The target is a DUF1566 domain-containing protein from Betaproteobacteria.

Target sequence: MSKAQWMQENLKPGEIYAGLILGKEGQPDHHLFLLEAKPATKLNWEAAKAWAASVGGELPTRSEQSLLFANAKEQFEPYYYWSGEQDAGYPSFAWMQYFNGGNQYDDRKSSEYRARAVRRSIIE

Starting minibinder sequence: SPQAEALAELRRQVEAVVEERLREVRAQMRAEGRTSLSPEEVEAAQEPAEVRMEALLGGYQDLGPGILAELFNEMKHRFRQRLR

Predicted complex (target, then binder):
């Protein structure tokens, strides 16, 4: 199967293929797709998660955000975007990625940041 | 450039806020015979530093909200890491 044929069969309208995430600790690998949808405003973390679900996706993990930064940075504004990960050490905080410099930091879940949604396709 | 110089000066100022607040918190911990704080106590200890840093950031709005947010988040994260 050619790359072009695979993309035609696996991309949904408006999606950007961001690449492969390698599974760890017995987890399967997956293909990562960036969804076209964008929220109308910045959102707190719980609202960002709910928004991502409402458009058929999820917030990316930090590893997925790193892949998006490497392969699809032009699809983002140069600001912070929520990840789907809480900070385990500080449960009132969640992780995010800065899409200008690429650094990842956490902030209070009540703070408002940009969000994008991803779709995953498991590789068996 | 003038923007690079402004950012460097702001960084020095907010780093000084973090260090001063860490000294205050560690002094209080020693007075109480403590060696660690709970996550909630660390979050509460961070708030006075946030207020001080926000006041400083207010003087550098021409650097733009992206750069200011990155610096502020870096300093908040550093503060929490230093108290682990």

All complexes described here are modeled, and the binding outcomes drawn from them are predictions, not measurements.

Variant 1 makes three swaps in the starting binder: E50A in helix 2, and E70H and R80N in helix 3. E50 forms a salt bridge with target R108, while E70 lies against target Y80 and Y98 and hydrogen-bonds to N103. Binder R80 contacts target Y90 and F93 and pairs with D106. The combination is computed to be unfavorable. The binder can no longer be placed reliably on the target. Lost charge pairing is a plausible cause, but no single swap can be blamed.

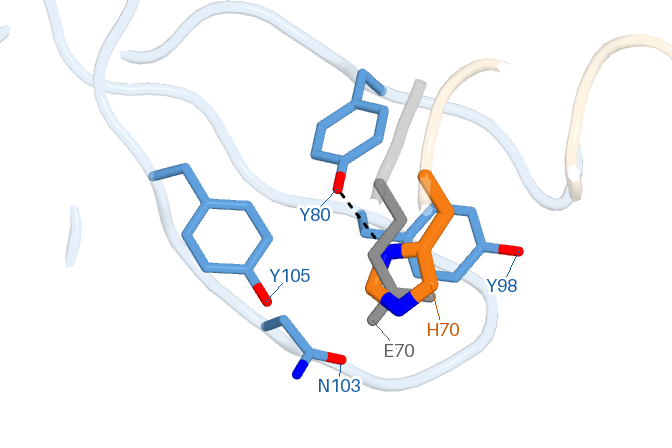
E70H near target Y80, Y98, N103 and Y105, with the old side chain in gray, the new one in orange and target residues in blue. In every panel, a dashed line is a polar contact in that particular model; a bond that most other predictions lack is treated as absent in the text.

Variant 2 introduces H77Q into the starting design, where this helix 3 histidine rests against target W95 and Y105 and hydrogen-bonds to D106. Predicted affinity decreases. No well-defined complex emerges, which suggests that a flexible amide substitutes poorly for the flat ring on this aromatic surface. The starting design remains the current lead.

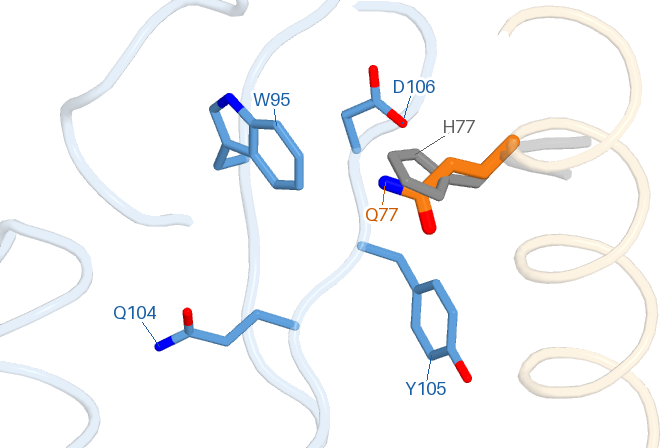
H77Q beside target W95, Q104, Y105 and D106.

Variant 3 carries P65E, replacing a helix 3 proline that only grazes target Y79. It is expected to be a stronger binder and becomes the current lead. The glutamate lies along Y79 and forms salt bridges with target K42 and R114. Elsewhere, binder E43 gains contact with target Y90 and a hydrogen bond to the S92 backbone. The likely benefit is that a longer, acidic side chain reaches basic residues that proline cannot engage.

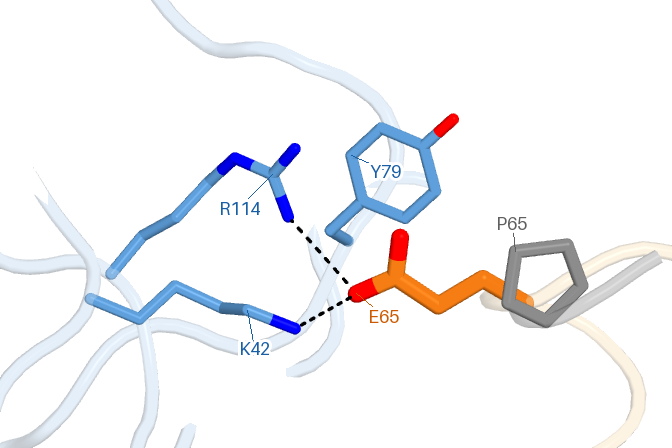
P65E with target K42, Y79 and R114.

Variant 4 applies E74Q to a helix 3 glutamate that leans on target Y105. Predicted affinity is essentially unchanged, and the swap is not kept. Glutamine preserves the contact, and binder E47 picks up a salt bridge with target R108. The tyrosine appears to accept either of these similarly sized side chains, regardless of charge.

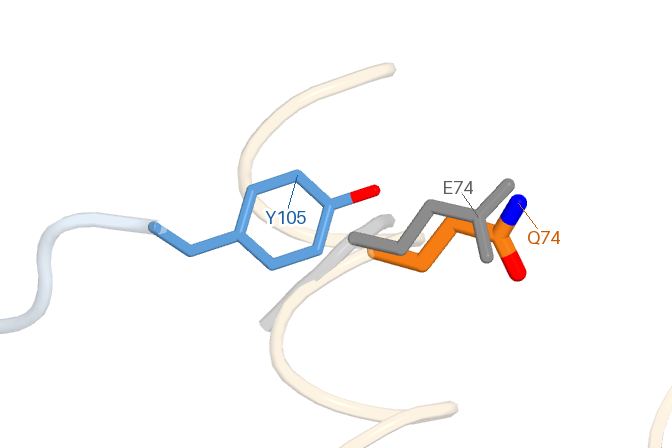
E74Q next to target Y105.

Variant 5 pairs Q46L with E47L in helix 2. Q46 makes marginal contact with target F93 and R108, and E47 with R108 alone. Relative to the current lead, predicted affinity decreases. L46 merely brushes R108, and L47 has no lasting partner. Binder V42 and E43 lose contact with target Y90, and E43 exchanges its bond to the S92 backbone for a salt bridge with R108. Binder R80 gains a salt bridge with target D107, but binder K76 approaches the like-charged R108. The leucines seem to shift the interface without finding a hydrophobic site of their own.

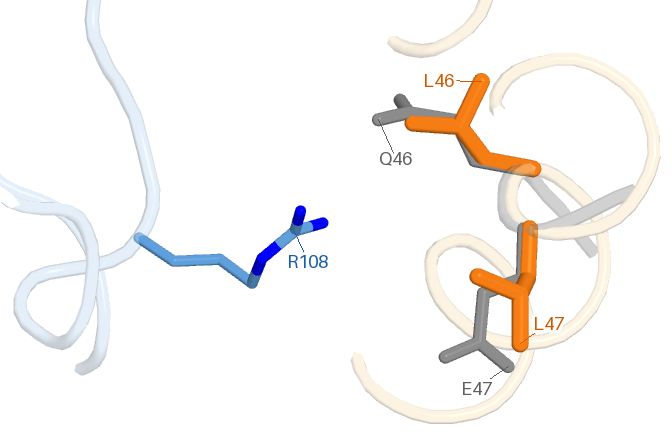
Q46L and E47L near target R108, with the old binder laid onto the new pose.

Variant 6 combines E74Q and H77Q. Both original residues touch target Y105, and H77 also engages target W95 and D106. The result is expected to be a weaker binder. The glutamines contact only Y105. In addition, binder E65 loses its salt bridge with target R114, and binder N73 disengages from target M96 and Y113. Since E74Q alone is about neutral, removal of the histidine is the more probable cause.

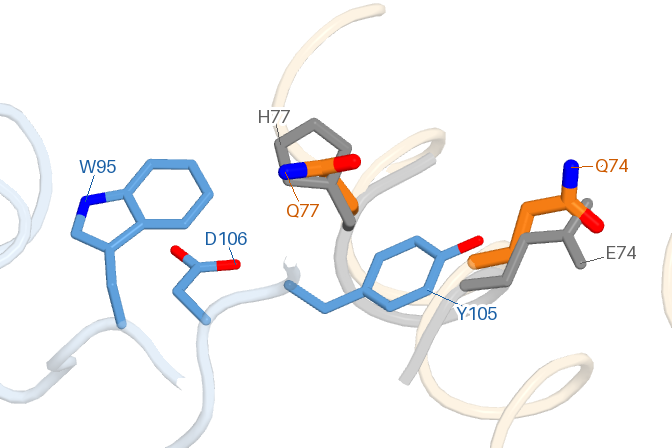
H77Q and E74Q with target W95, Y105 and D106.

Variant 7 contains E43F and Q46M in helix 2 and N73H in helix 3. E43 sits among target Y90, S92 and F93, hydrogen-bonding to S92 and, through its backbone, to R108. Q46 skims target F93 and R108, while N73 meets target M96 and Y105 and hydrogen-bonds to Y113. This set is computed to be strongly unfavorable. F43 contacts F93 and R108 but gives up Y90 and S92, and M46 remains peripheral. H73 adds contacts with target Y80 and D107, yet binder E65 loses its salt bridges. The missing polar interactions may outweigh the added packing, although the swaps cannot be judged separately.

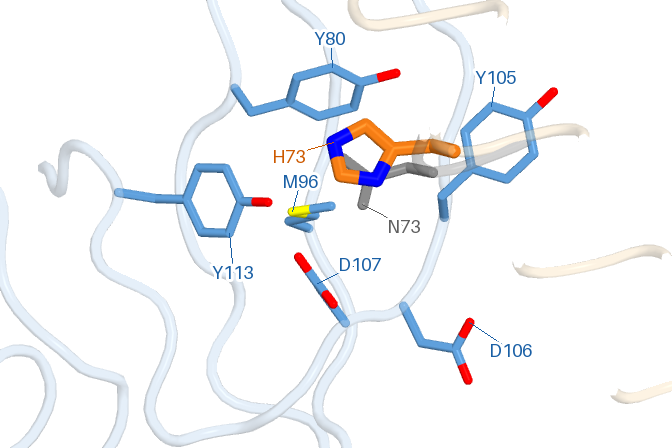
N73H among target Y80, M96, Y105, D106, D107 and Y113.

Variant 8 brings together E70L, E74Q and H77Q along one face of helix 3. E70 touches target Y80 and Y98 and hydrogen-bonds to N103, E74 touches target Y105, and H77 spans target W95, Y105 and D106. Predicted affinity decreases. L70 lies against Y98, N103 and Y105, but its side chain cannot hydrogen-bond. Q74 adds a hydrogen bond to Y105, and Q77 retains only the Y105 contact. The new interactions presumably fail to compensate for those lost at positions 70 and 77.

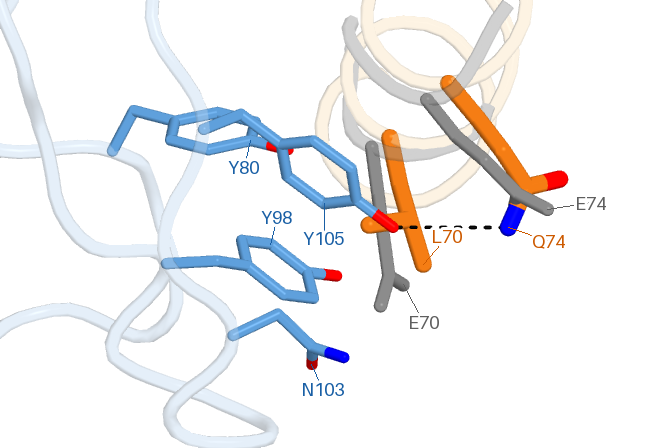
E70L and E74Q beside target Y80, Y98, N103 and Y105.

Variant 9 consists of V42M, E50Q and A69G. In helix 2, V42 rests on target Y90 and E50 pairs with target R108, while A69 in helix 3 sits against target Y80. It is expected to be a much weaker binder than the current lead. Its placement is too uncertain for contacts to be assigned. Added bulk at position 42, lost charge at 50 and a glycine that removes a methyl group and may loosen the helix could all contribute.

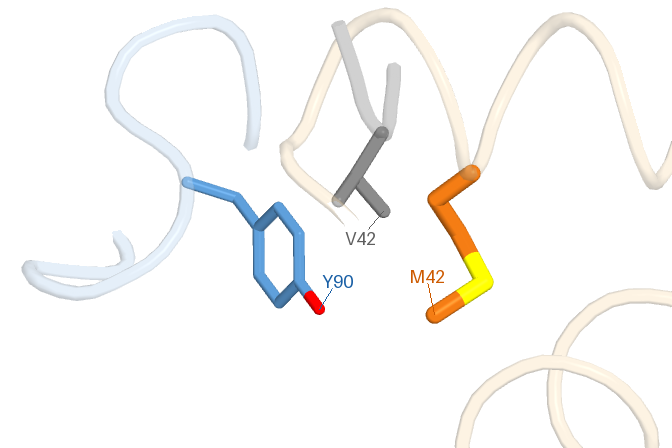
V42M next to target Y90.

Variant 10 makes the single swap V42K at the binder valine adjoining target Y90. The change is computed to be unfavorable. Lysine still reaches the tyrosine, but binder P39, one helical turn away, no longer does. A compact nonpolar side chain probably lets both positions settle around the ring more easily than a long, charged one.

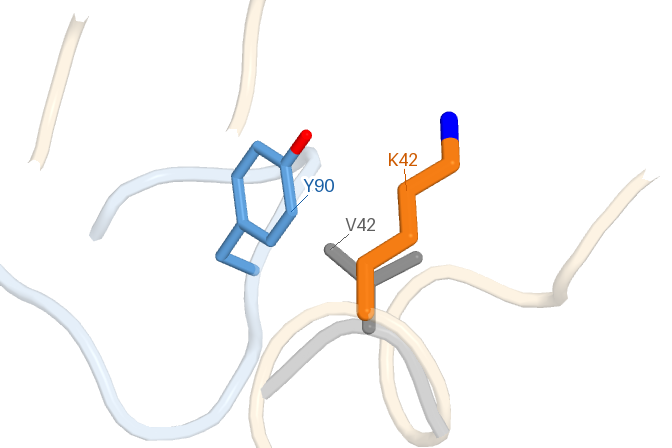
V42K beside target Y90.

Variant 11 combines R30A in helix 1 with I67P and E74Q in helix 3. R30 has no persistent contact with the target, I67 lightly brushes target Y98, and E74 lies on target Y105. Predicted affinity increases, and all three swaps join P65E in the current lead. The new residues make much the same contacts as the old, so these do not explain the gain. The earlier neutrality of E74Q points toward R30A, I67P or a joint effect. Proline near the start of a helix might restrain the local backbone, but that possibility is not tested alone.

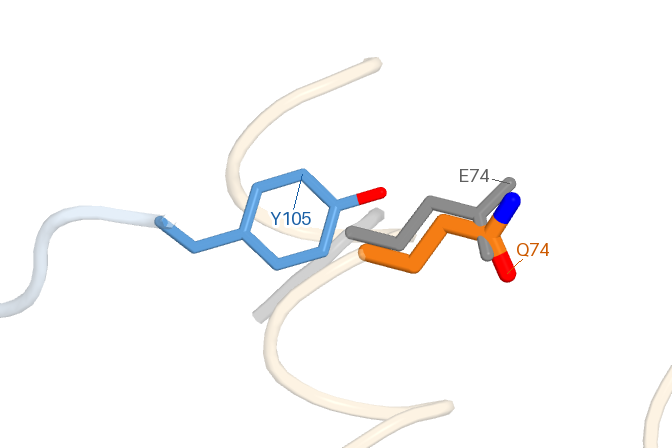
E74Q with target Y105.

Variant 12 applies H77Q to this new background, in which the histidine's only steady partner is target Y105. Predicted affinity decreases sharply. Glutamine also touches Y105, so a lost partner cannot account for the drop. The imidazole ring may simply fit the tyrosine better, an interpretation consistent with every earlier variant containing this swap.

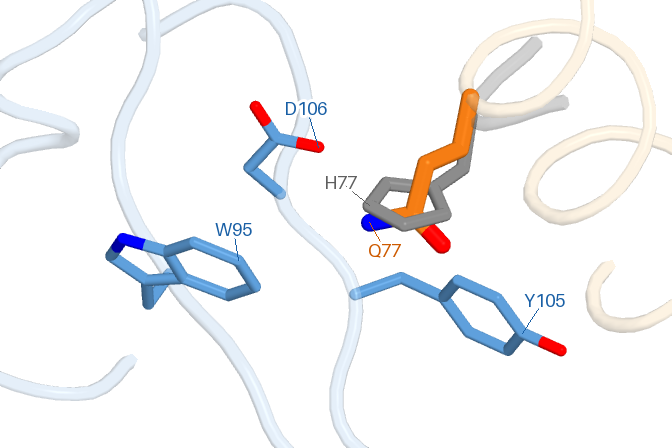
H77Q near target W95, Y105 and D106.

Variant 13 carries V14F, E65P and P67I. V14, in helix 1, makes no sustained contact with the target. E65 bridges to target K42 and R114 while lying along Y79, and P67 grazes target Y98. Together the swaps are computed to be highly unfavorable. F14 does not engage the target, and I67 stays marginal. P65 forfeits the salt bridges and most of the Y79 contact, and binder E43 loses its bond to the target S92 backbone. This mirrors variant 3 and supports a role for E65, though the other swaps may add to the loss.

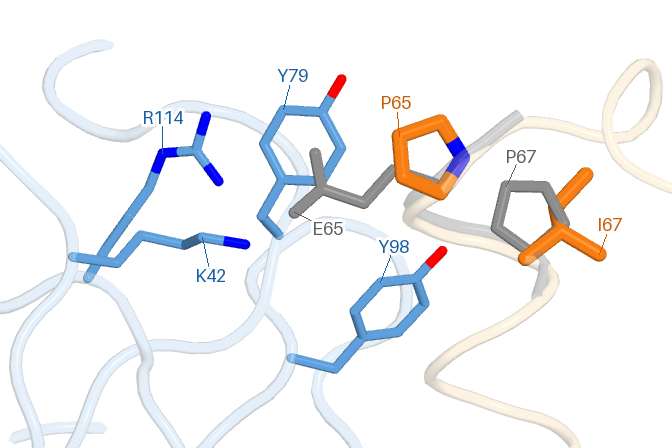
E65P and P67I with target K42, Y79, Y98 and R114.

Variant 14 isolates E70L, at a glutamate that contacts target Y98 and hydrogen-bonds to N103. A weaker binder is expected. Leucine touches target Y98, N103 and Y105, but the hydrogen bond disappears, as in variant 8. Despite its aromatic surroundings, this position apparently benefits more from a polar partner for N103 than from additional hydrophobic surface.

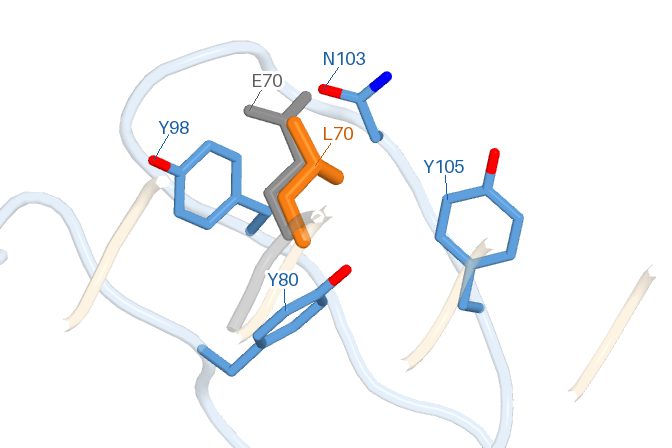
E70L among target Y80, Y98, N103 and Y105.

Variant 15 introduces E50Q at the glutamate paired with target R108. There is a large decrease in predicted affinity. Glutamine holds R108 through a hydrogen bond in place of the salt bridge. Binder E43 loses its contact with target Y90 and its bond to the S92 backbone, although binder H77 and R80 gain hydrogen bonds to target D106 and Y90, respectively. Because glutamine and glutamate are so close in shape, the negative charge is probably what matters.

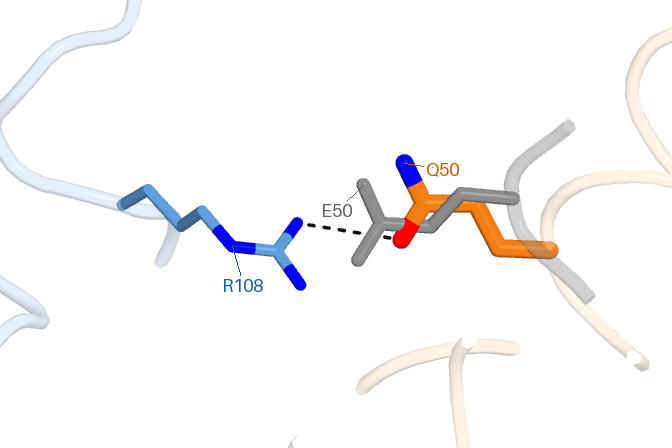
E50Q next to target R108.

Variant 16 places R80P in helix 3, where the arginine lies across target Y90 and F93 and forms a salt bridge with D106. The swap is computed to be very unfavorable, and the model yields no dependable binding arrangement. Proline lacks the reach and charge of arginine and is also likely to distort the helix, so both side-chain and backbone effects may be involved.

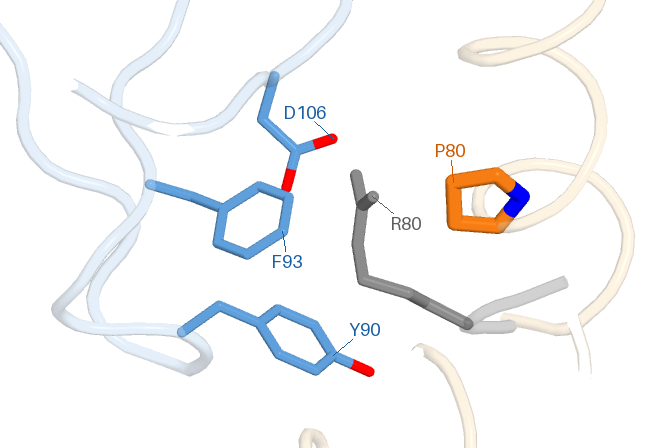
R80P with target Y90, F93 and D106.

Variant 17 pairs E47R with Q61P. E47, in helix 2, makes only glancing contact with target R108, and Q61 occupies a loop with no regular target partner. It is expected to be a stronger binder and becomes the current lead. R47 lies against R108 despite their like charges, while P61 remains off the interface. Arginines can stack through their flat guanidinium groups, and proline may stiffen the loop, but neither swap can be credited individually.

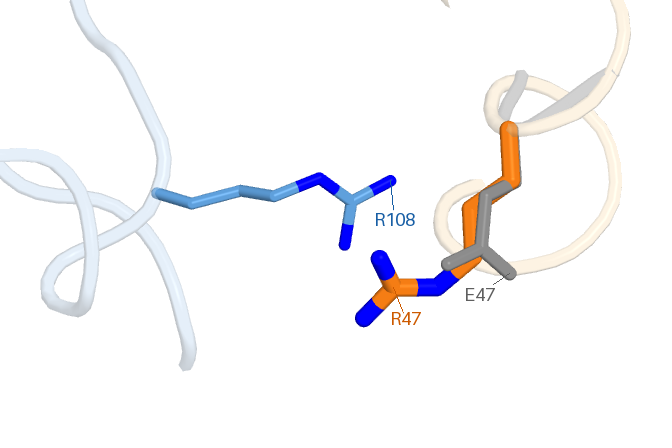
E47R beside target R108.

Variant 17 is the best design overall, carrying R30A, E47R, Q61P, P65E, I67P and E74Q. Its interface is modeled with confidence, and its predicted affinity is far higher than that of the starting design.

Final sequence: SPQAEALAELRRQVEAVVEERLREVRAQMAAEGRTSLSPEEVEAAQRPAEVRMEALLGGYPDLGEGPLAELFNQMKHRFRQRLR

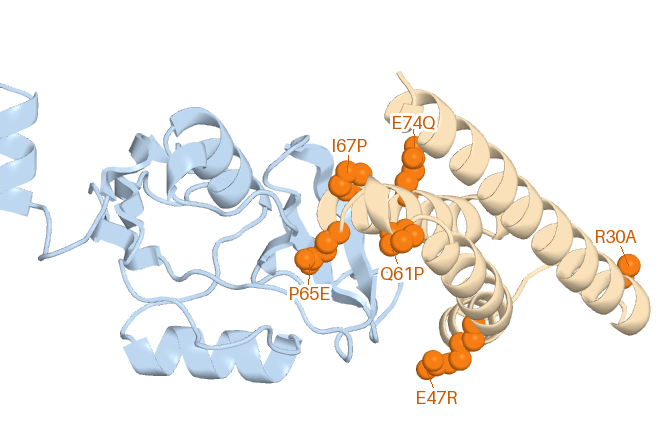
The whole final complex, with the target in pale blue, the binder in pale orange and side chains that differ from the start as orange spheres.

The predictions favor a binder whose helices 2 and 3 cover the target's exposed aromatic residues while pairing with the charges around them. The clearest preferences, each supported by a single swap, are glutamate at binder position 65 for target K42 and R114, glutamate at 50 for target R108, histidine at 77 against target Y105, a hydrogen-bonding glutamate at 70 for target N103, and a compact valine at 42 against target Y90. Arginine at binder position 80 links target Y90, F93 and D106, although its only isolated replacement is proline.

Binder E43, A69 and N73 also seem worth keeping, on the weaker evidence of combined swaps. Binder P39 and K76 contact target Y90 and D107, respectively, but are never varied, and position 74 accepts glutamate or glutamine. Binder A30, R47, P61 and P67 are favored only as parts of combinations.

The predictions argue against neutralizing the paired acids, replacing binder H77 with glutamine, putting lysine at 42 or placing proline late in helix 3. They also discourage exchanging polar interface residues for hydrophobic ones merely because the target surface is rich in aromatic rings.